# Edits to a minibinder against a DinB-like protein from Geomicrobium

Target, a DinB-like domain-containing protein from an unclassified Geomicrobium: MQHDAFINDEVTQLCRLNDTTLTAPIAPEKWSIKEIIGHMYYWDGYLCEHVLPYIEESVSLPEFPSHDEFNQKAMEKIQRRSPKEVLQQFLRQRRKLITAFSKHPDSLVFTIREGLEDVPYTIQQLRHDFLEHDEHHLLQIRQFLSDRSVDSPNS

Starting binder, 94 residues: QRLEELDPPERFRELLRQKLRREAVLANVYFPSRREIGEFFAFVLRKLVEEEPDPENRALVEEVARRLAAFFRERPEADSRAVRAEIDRIFAER

The target site combined an aromatic patch (Trp43, Phe64, Phe130), a group of histidines (His39, His67, His133, His136, His137) and acidic residues on a helix (Asp129, Glu132, Glu135) and in strands (Glu114, Glu117). A target loop added Glu29, Lys30 and Trp31. The binder met this surface with helix 1, the following loop, and helices 2 and 4.

All structures were predicted, and every outcome reflects a computed assessment of the interface rather than a measurement. Each round edited the template, the best design up to that point, and was compared with it.

## Round 1: E23N and F43W

The E23N and F43W pair matched the template in silico and was not kept. In binder helix 1, Glu23 had sat near the like-charged target Asp129 and Glu132, whereas neutral Asn23 hardly reached them. In helix 2, Trp43 retained the packing of Phe43 against target Glu135, His136 and Leu139 and added Glu132. The two effects could not be separated.

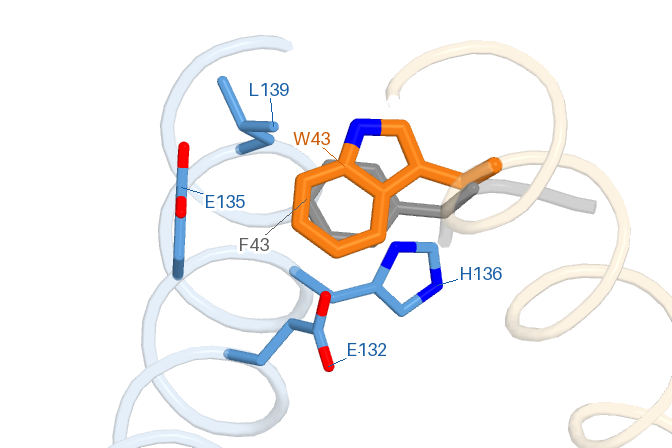
F43W beside target Glu132, Glu135, His136 and Leu139, with the old side chain gray, the new one orange and target residues blue. Dashes in these pictures mark polar contacts in a single prediction; only those that persist from model to model count as bonds in the text.

## Round 2: Y30S

Y30S left predicted performance about level, so the template stood. Tyr30, at the end of binder helix 1, had rested against target Phe130 and His133. Ser30 lost Phe130 and a backbone hydrogen bond to target His39, but formed a hydrogen bond to His133 that may have compensated.

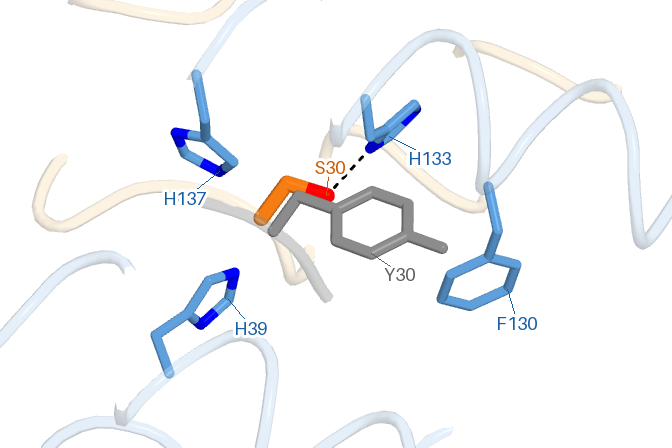
Y30S with target His39, Phe130, His133 and His137.

## Round 3: Y30L and P32Q

Together, Y30L and P32Q outperformed the template in silico, and both were carried forward. Binder Leu30 preserved the tyrosine's contacts and also reached target Trp43. In the binder loop, Pro32 had only leaned on target Trp31, while Gln32 also contacted target Lys30 and hydrogen-bonded to the backbone of Glu29 and Trp31. Fuller hydrophobic packing, the new polar bonds, or both could have produced the gain.

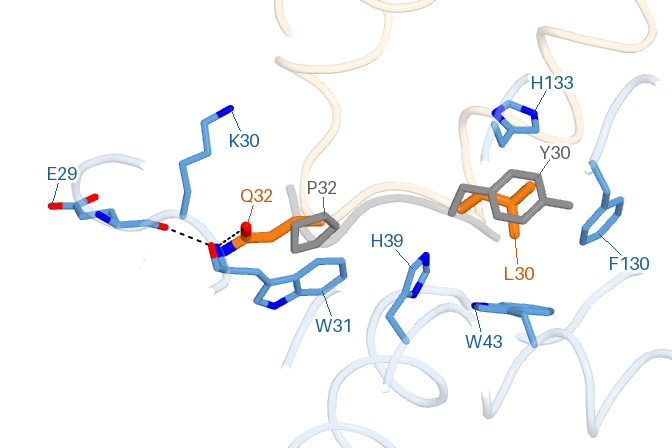
Y30L and P32Q with target Glu29, Lys30, Trp31, Trp43, Phe130 and His133.

## Round 4: R22K

R22K underperformed the template in silico by a wide margin. Arg22 in binder helix 1 had lain against target Tyr121 and Gln125 and formed a salt bridge with Asp129. Lys22 kept Tyr121 but exchanged the bridge for hydrogen bonds to Gln125 and the target Pro120 backbone. Retaining the charge was not sufficient, though the contacts did not settle why the drop was so large.

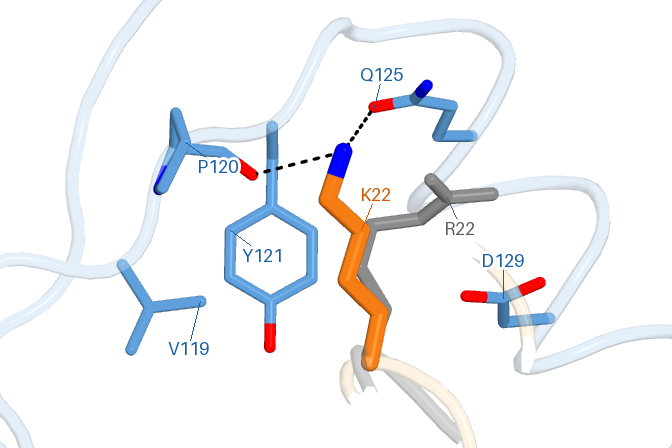
R22K with target Pro120, Tyr121, Gln125 and Asp129.

## Round 5: V29I and K47E

Combining V29I with K47E made no clear difference in silico, and neither was retained. In binder helix 1, Ile29 stayed on target Trp43 and Phe64, lost His67 and gained a backbone hydrogen bond to Asn71. In helix 2, Glu47 replaced salt bridges to target Glu132 and Glu135 with a like charge near Glu135. Either those bridges mattered little or the edits offset each other.

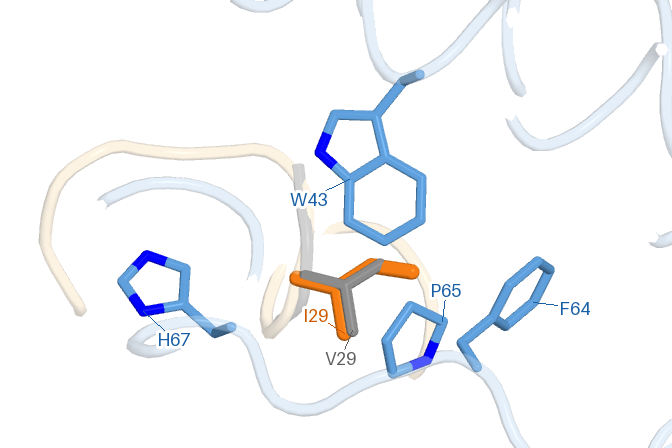
V29I with target Trp43, Phe64, Pro65 and His67.

## Round 6: K19F and R84H

The design carrying K19F and R84H greatly underperformed in silico. Lys19 in binder helix 1 had paired with target Asp129 and Glu132, whereas Phe19 only grazed Asp129. Arg84 in helix 4 had paired with target Glu114 and Glu117, whereas His84 made no lasting contact. Lost charge pairing probably explained the drop, but each edit's share was unknown.

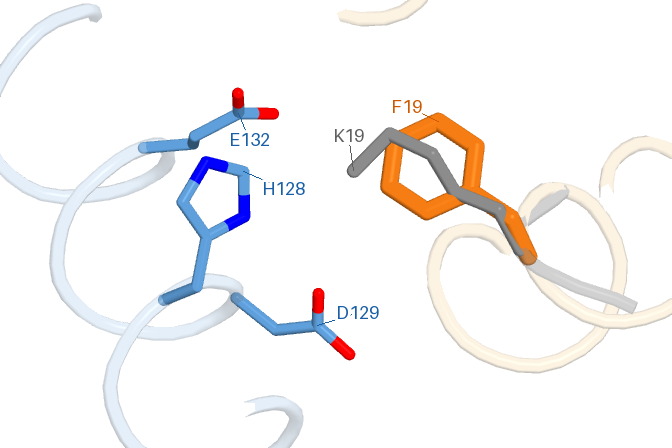
K19F with target His128, Asp129 and Glu132.

## Round 7: K19R

K19R underperformed the template in silico. Binder Arg19 kept the salt bridge to target Glu132 but not the one to Asp129, and a new backbone hydrogen bond from binder Ala27 to target His133 did not make up the difference. Lysine's compact charged tip may have fitted better between the two acids.

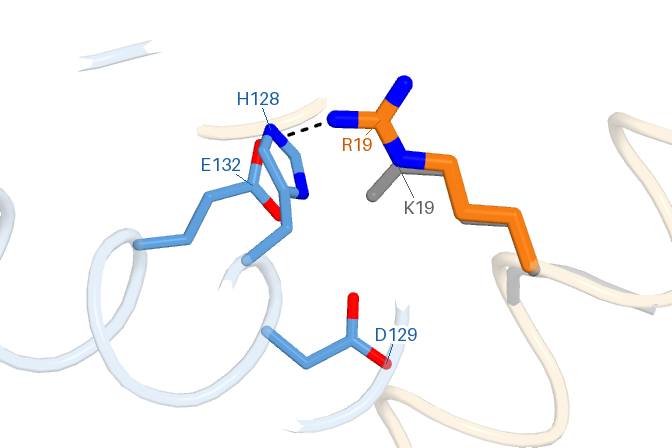
K19R with target His128, Asp129 and Glu132.

## Round 8: R22Q

R22Q performed on a par with the template in silico, and Arg22 stayed. Binder Gln22 lost the bridge to target Asp129 and bonded to Pro120 and Gln125, as lysine had, so the missing bridge alone could not explain round 4. Glutamine also made a backbone hydrogen bond to target Tyr121, which may have covered the loss.

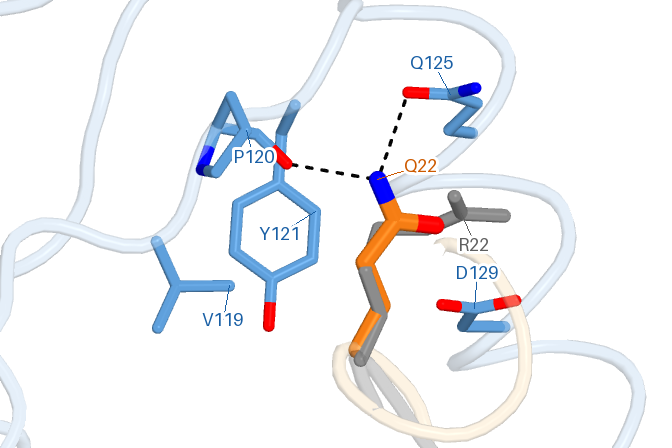
R22Q with target Pro120, Tyr121, Gln125 and Asp129.

## Round 9: F40H

With F40H, the computed outcome was essentially unchanged, as was the template. Phe40 in binder helix 2 had nestled against target Glu132, His133 and His136. His40 gave up Glu132 but hydrogen-bonded to His136, apparently an even trade of packing for a polar contact.

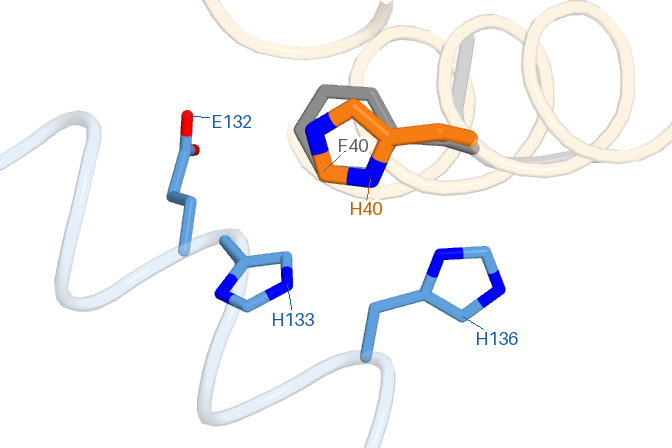
F40H with target Glu132, His133 and His136.

## Round 10: F40W

The F40W variant underperformed in silico. Binder Trp40 touched the same three target residues as Phe40, so the contacts offered no explanation. Since histidine had been tolerated, the space may have suited a single ring better than a bulky indole.

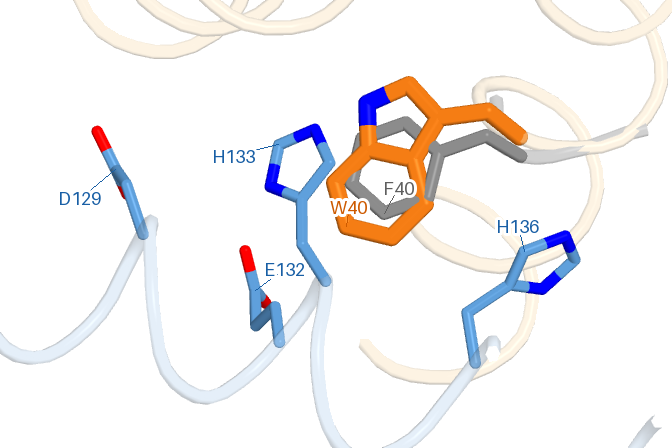
F40W with target Asp129, Glu132, His133 and His136.

## Round 11: E23Q

E23Q outperformed the template in silico and was adopted. Binder Glu23 had hydrogen-bonded to target His133 while holding a negative charge near Asp129 and Glu132. Gln23 kept that bond and added others to Glu132 and the Asp129 backbone. The amide probably relieved repulsion while preserving a reach that the shorter asparagine of round 1 lacked.

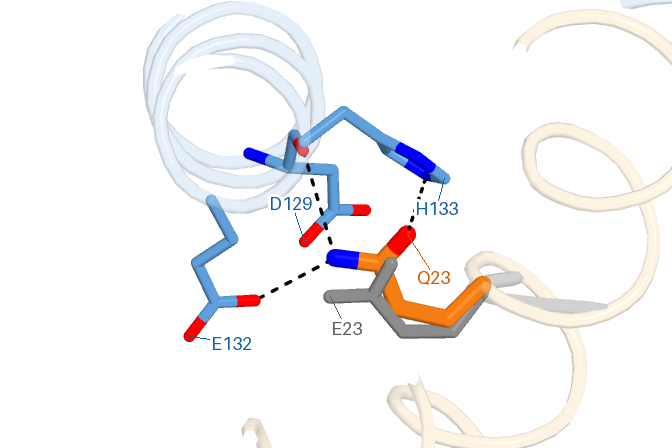
E23Q with target Asp129, Glu132 and His133.

## Round 12: F31Y

F31Y roughly equalled the new template in silico and was set aside. Like Phe31, Tyr31 in the binder loop lay against target His133, His136 and His137. Its added hydrogen bond to His136 and backbone bond to target His67 brought no evident benefit.

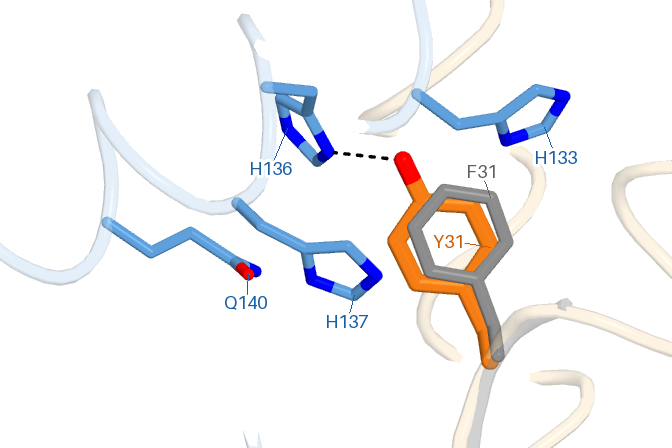
F31Y with target His133, His136, His137 and Gln140.

## Round 13: K47R

K47R neither outperformed nor underperformed in silico, leaving the template as it was. Either side chain at binder position 47 formed a salt bridge with target Glu135. Binder Val25 also gained contact with target Phe64, without an overall advantage.

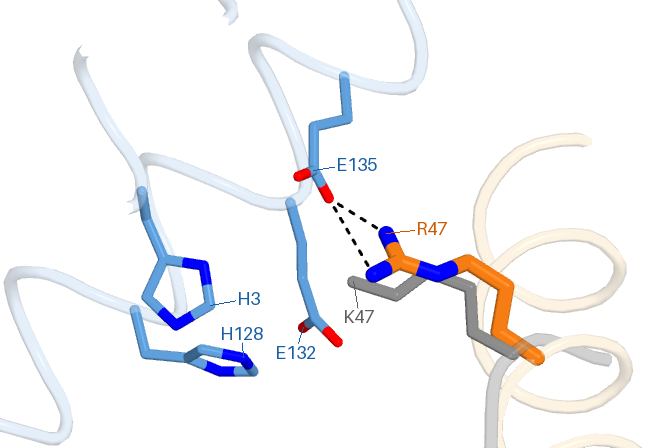
K47R with target His128, Glu132 and Glu135.

## Round 14: R81Y

The prediction for R81Y was about level with the template, which remained in place. Neither Arg81 nor Tyr81 in binder helix 4 touched the target consistently, which probably accounted for the indifference.

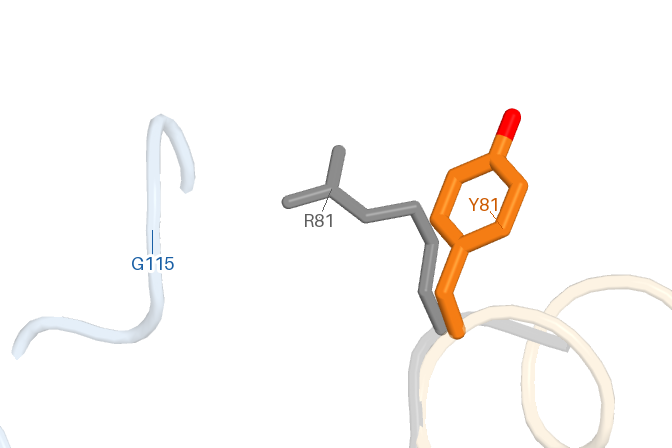
R81Y with target Gly115.

## Round 15: F31V

F31V outperformed the template in silico and was carried forward. Binder Val31 gave up the ring's packing against target His133, His136 and His137. Both Val31 and Gln32 now made backbone hydrogen bonds to target His67, and binder Val25 met target Phe64. The smaller side chain may have let the loop settle more favorably as a whole, since the His67 bond from position 31 and the Phe64 contact had each appeared earlier without a gain.

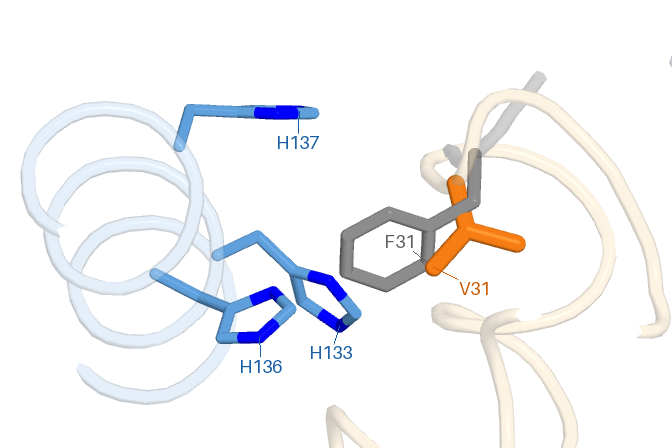
F31V with target His133, His136 and His137.

## Round 16: V29A and L30Y

Pairing V29A with L30Y gave a design that underperformed in silico. Binder Ala29 lost target Phe64 and Asn71, and Tyr30 lacked leucine's contact with target Trp43. The binder loop's bonds to His67 and the packing of Val25 against Phe64 also disappeared. Thinner coverage of the aromatic patch was a plausible cause, though neither edit was isolated.

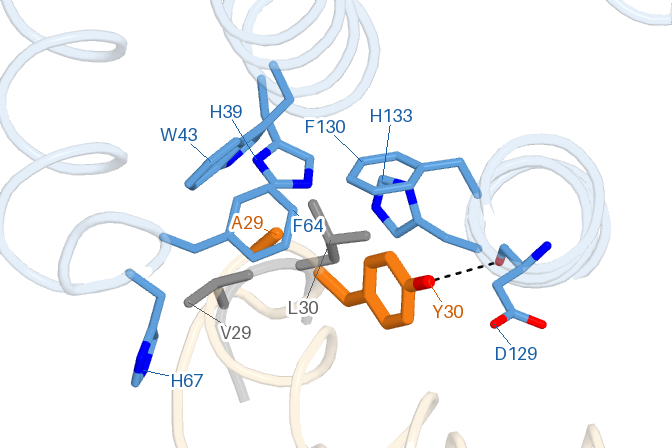
V29A and L30Y with target His39, Trp43, Phe64, His67, Phe130 and His133.

## Round 17: Q23N and Q32P

Q23N with Q32P underperformed the template in silico. Binder Asn23 retained only the hydrogen bond to target Glu132. Pro32 rested against target Trp31 and His137 but made none of glutamine's hydrogen bonds, and the salt bridge to target Lys30 shifted from binder Glu36 to Glu39. Lost hydrogen bonding at either position could have been responsible.

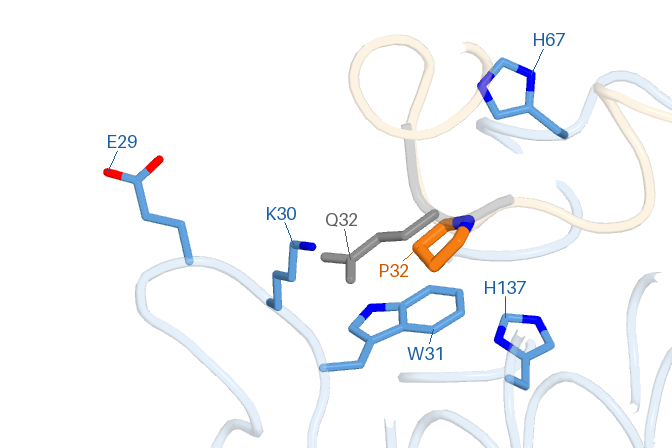
Q32P with target Glu29, Lys30, Trp31, His67 and His137.

## Final design: E23Q, Y30L, F31V and P32Q

The round 15 design was the best overall. It far outperformed the starting binder in silico, and its interface was predicted with confidence.

Final sequence: QRLEELDPPERFRELLRQKLRRQAVLANVLVQSRREIGEFFAFVLRKLVEEEPDPENRALVEEVARRLAAFFRERPEADSRAVRAEIDRIFAER

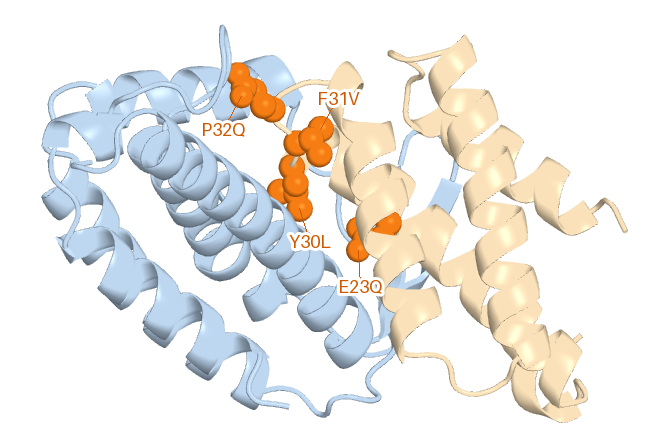
The final complex, with the target pale blue, the binder pale orange and the side chains changed by E23Q, Y30L, F31V and P32Q as orange spheres.

## What the predictions favored

At the target's aromatic patch, the predictions favored medium-sized aliphatic side chains on binder helix 1: Val25, Leu26, Val29 and Leu30. In the following loop, they preferred a small valine at position 31 to an aromatic ring, alongside a glutamine at 32 that bonded to the target backbone. Leu30 and Gln32 were introduced together, so their separate value remained uncertain. On helix 2, Phe40 and Phe43 covered the surface around target His136, and position 40 accepted either single ring tried.

The target's acidic residues called for well-placed positive charges or neutral hydrogen-bond donors. Binder Lys19 and Gln23 engaged target Asp129 and Glu132, while binder Arg21 and Arg84 paired with the strand glutamates. Position 22 accepted arginine or glutamine, and positions 47 and 81 appeared permissive.

The predictions argued against an acid at binder position 23, lysine at 22, arginine at 19 and tryptophan at 40. They also disfavored the paired edits that removed the charges at 19 and 84, thinned the packing at 29 and 30, or stripped hydrogen bonds from 23 and 32.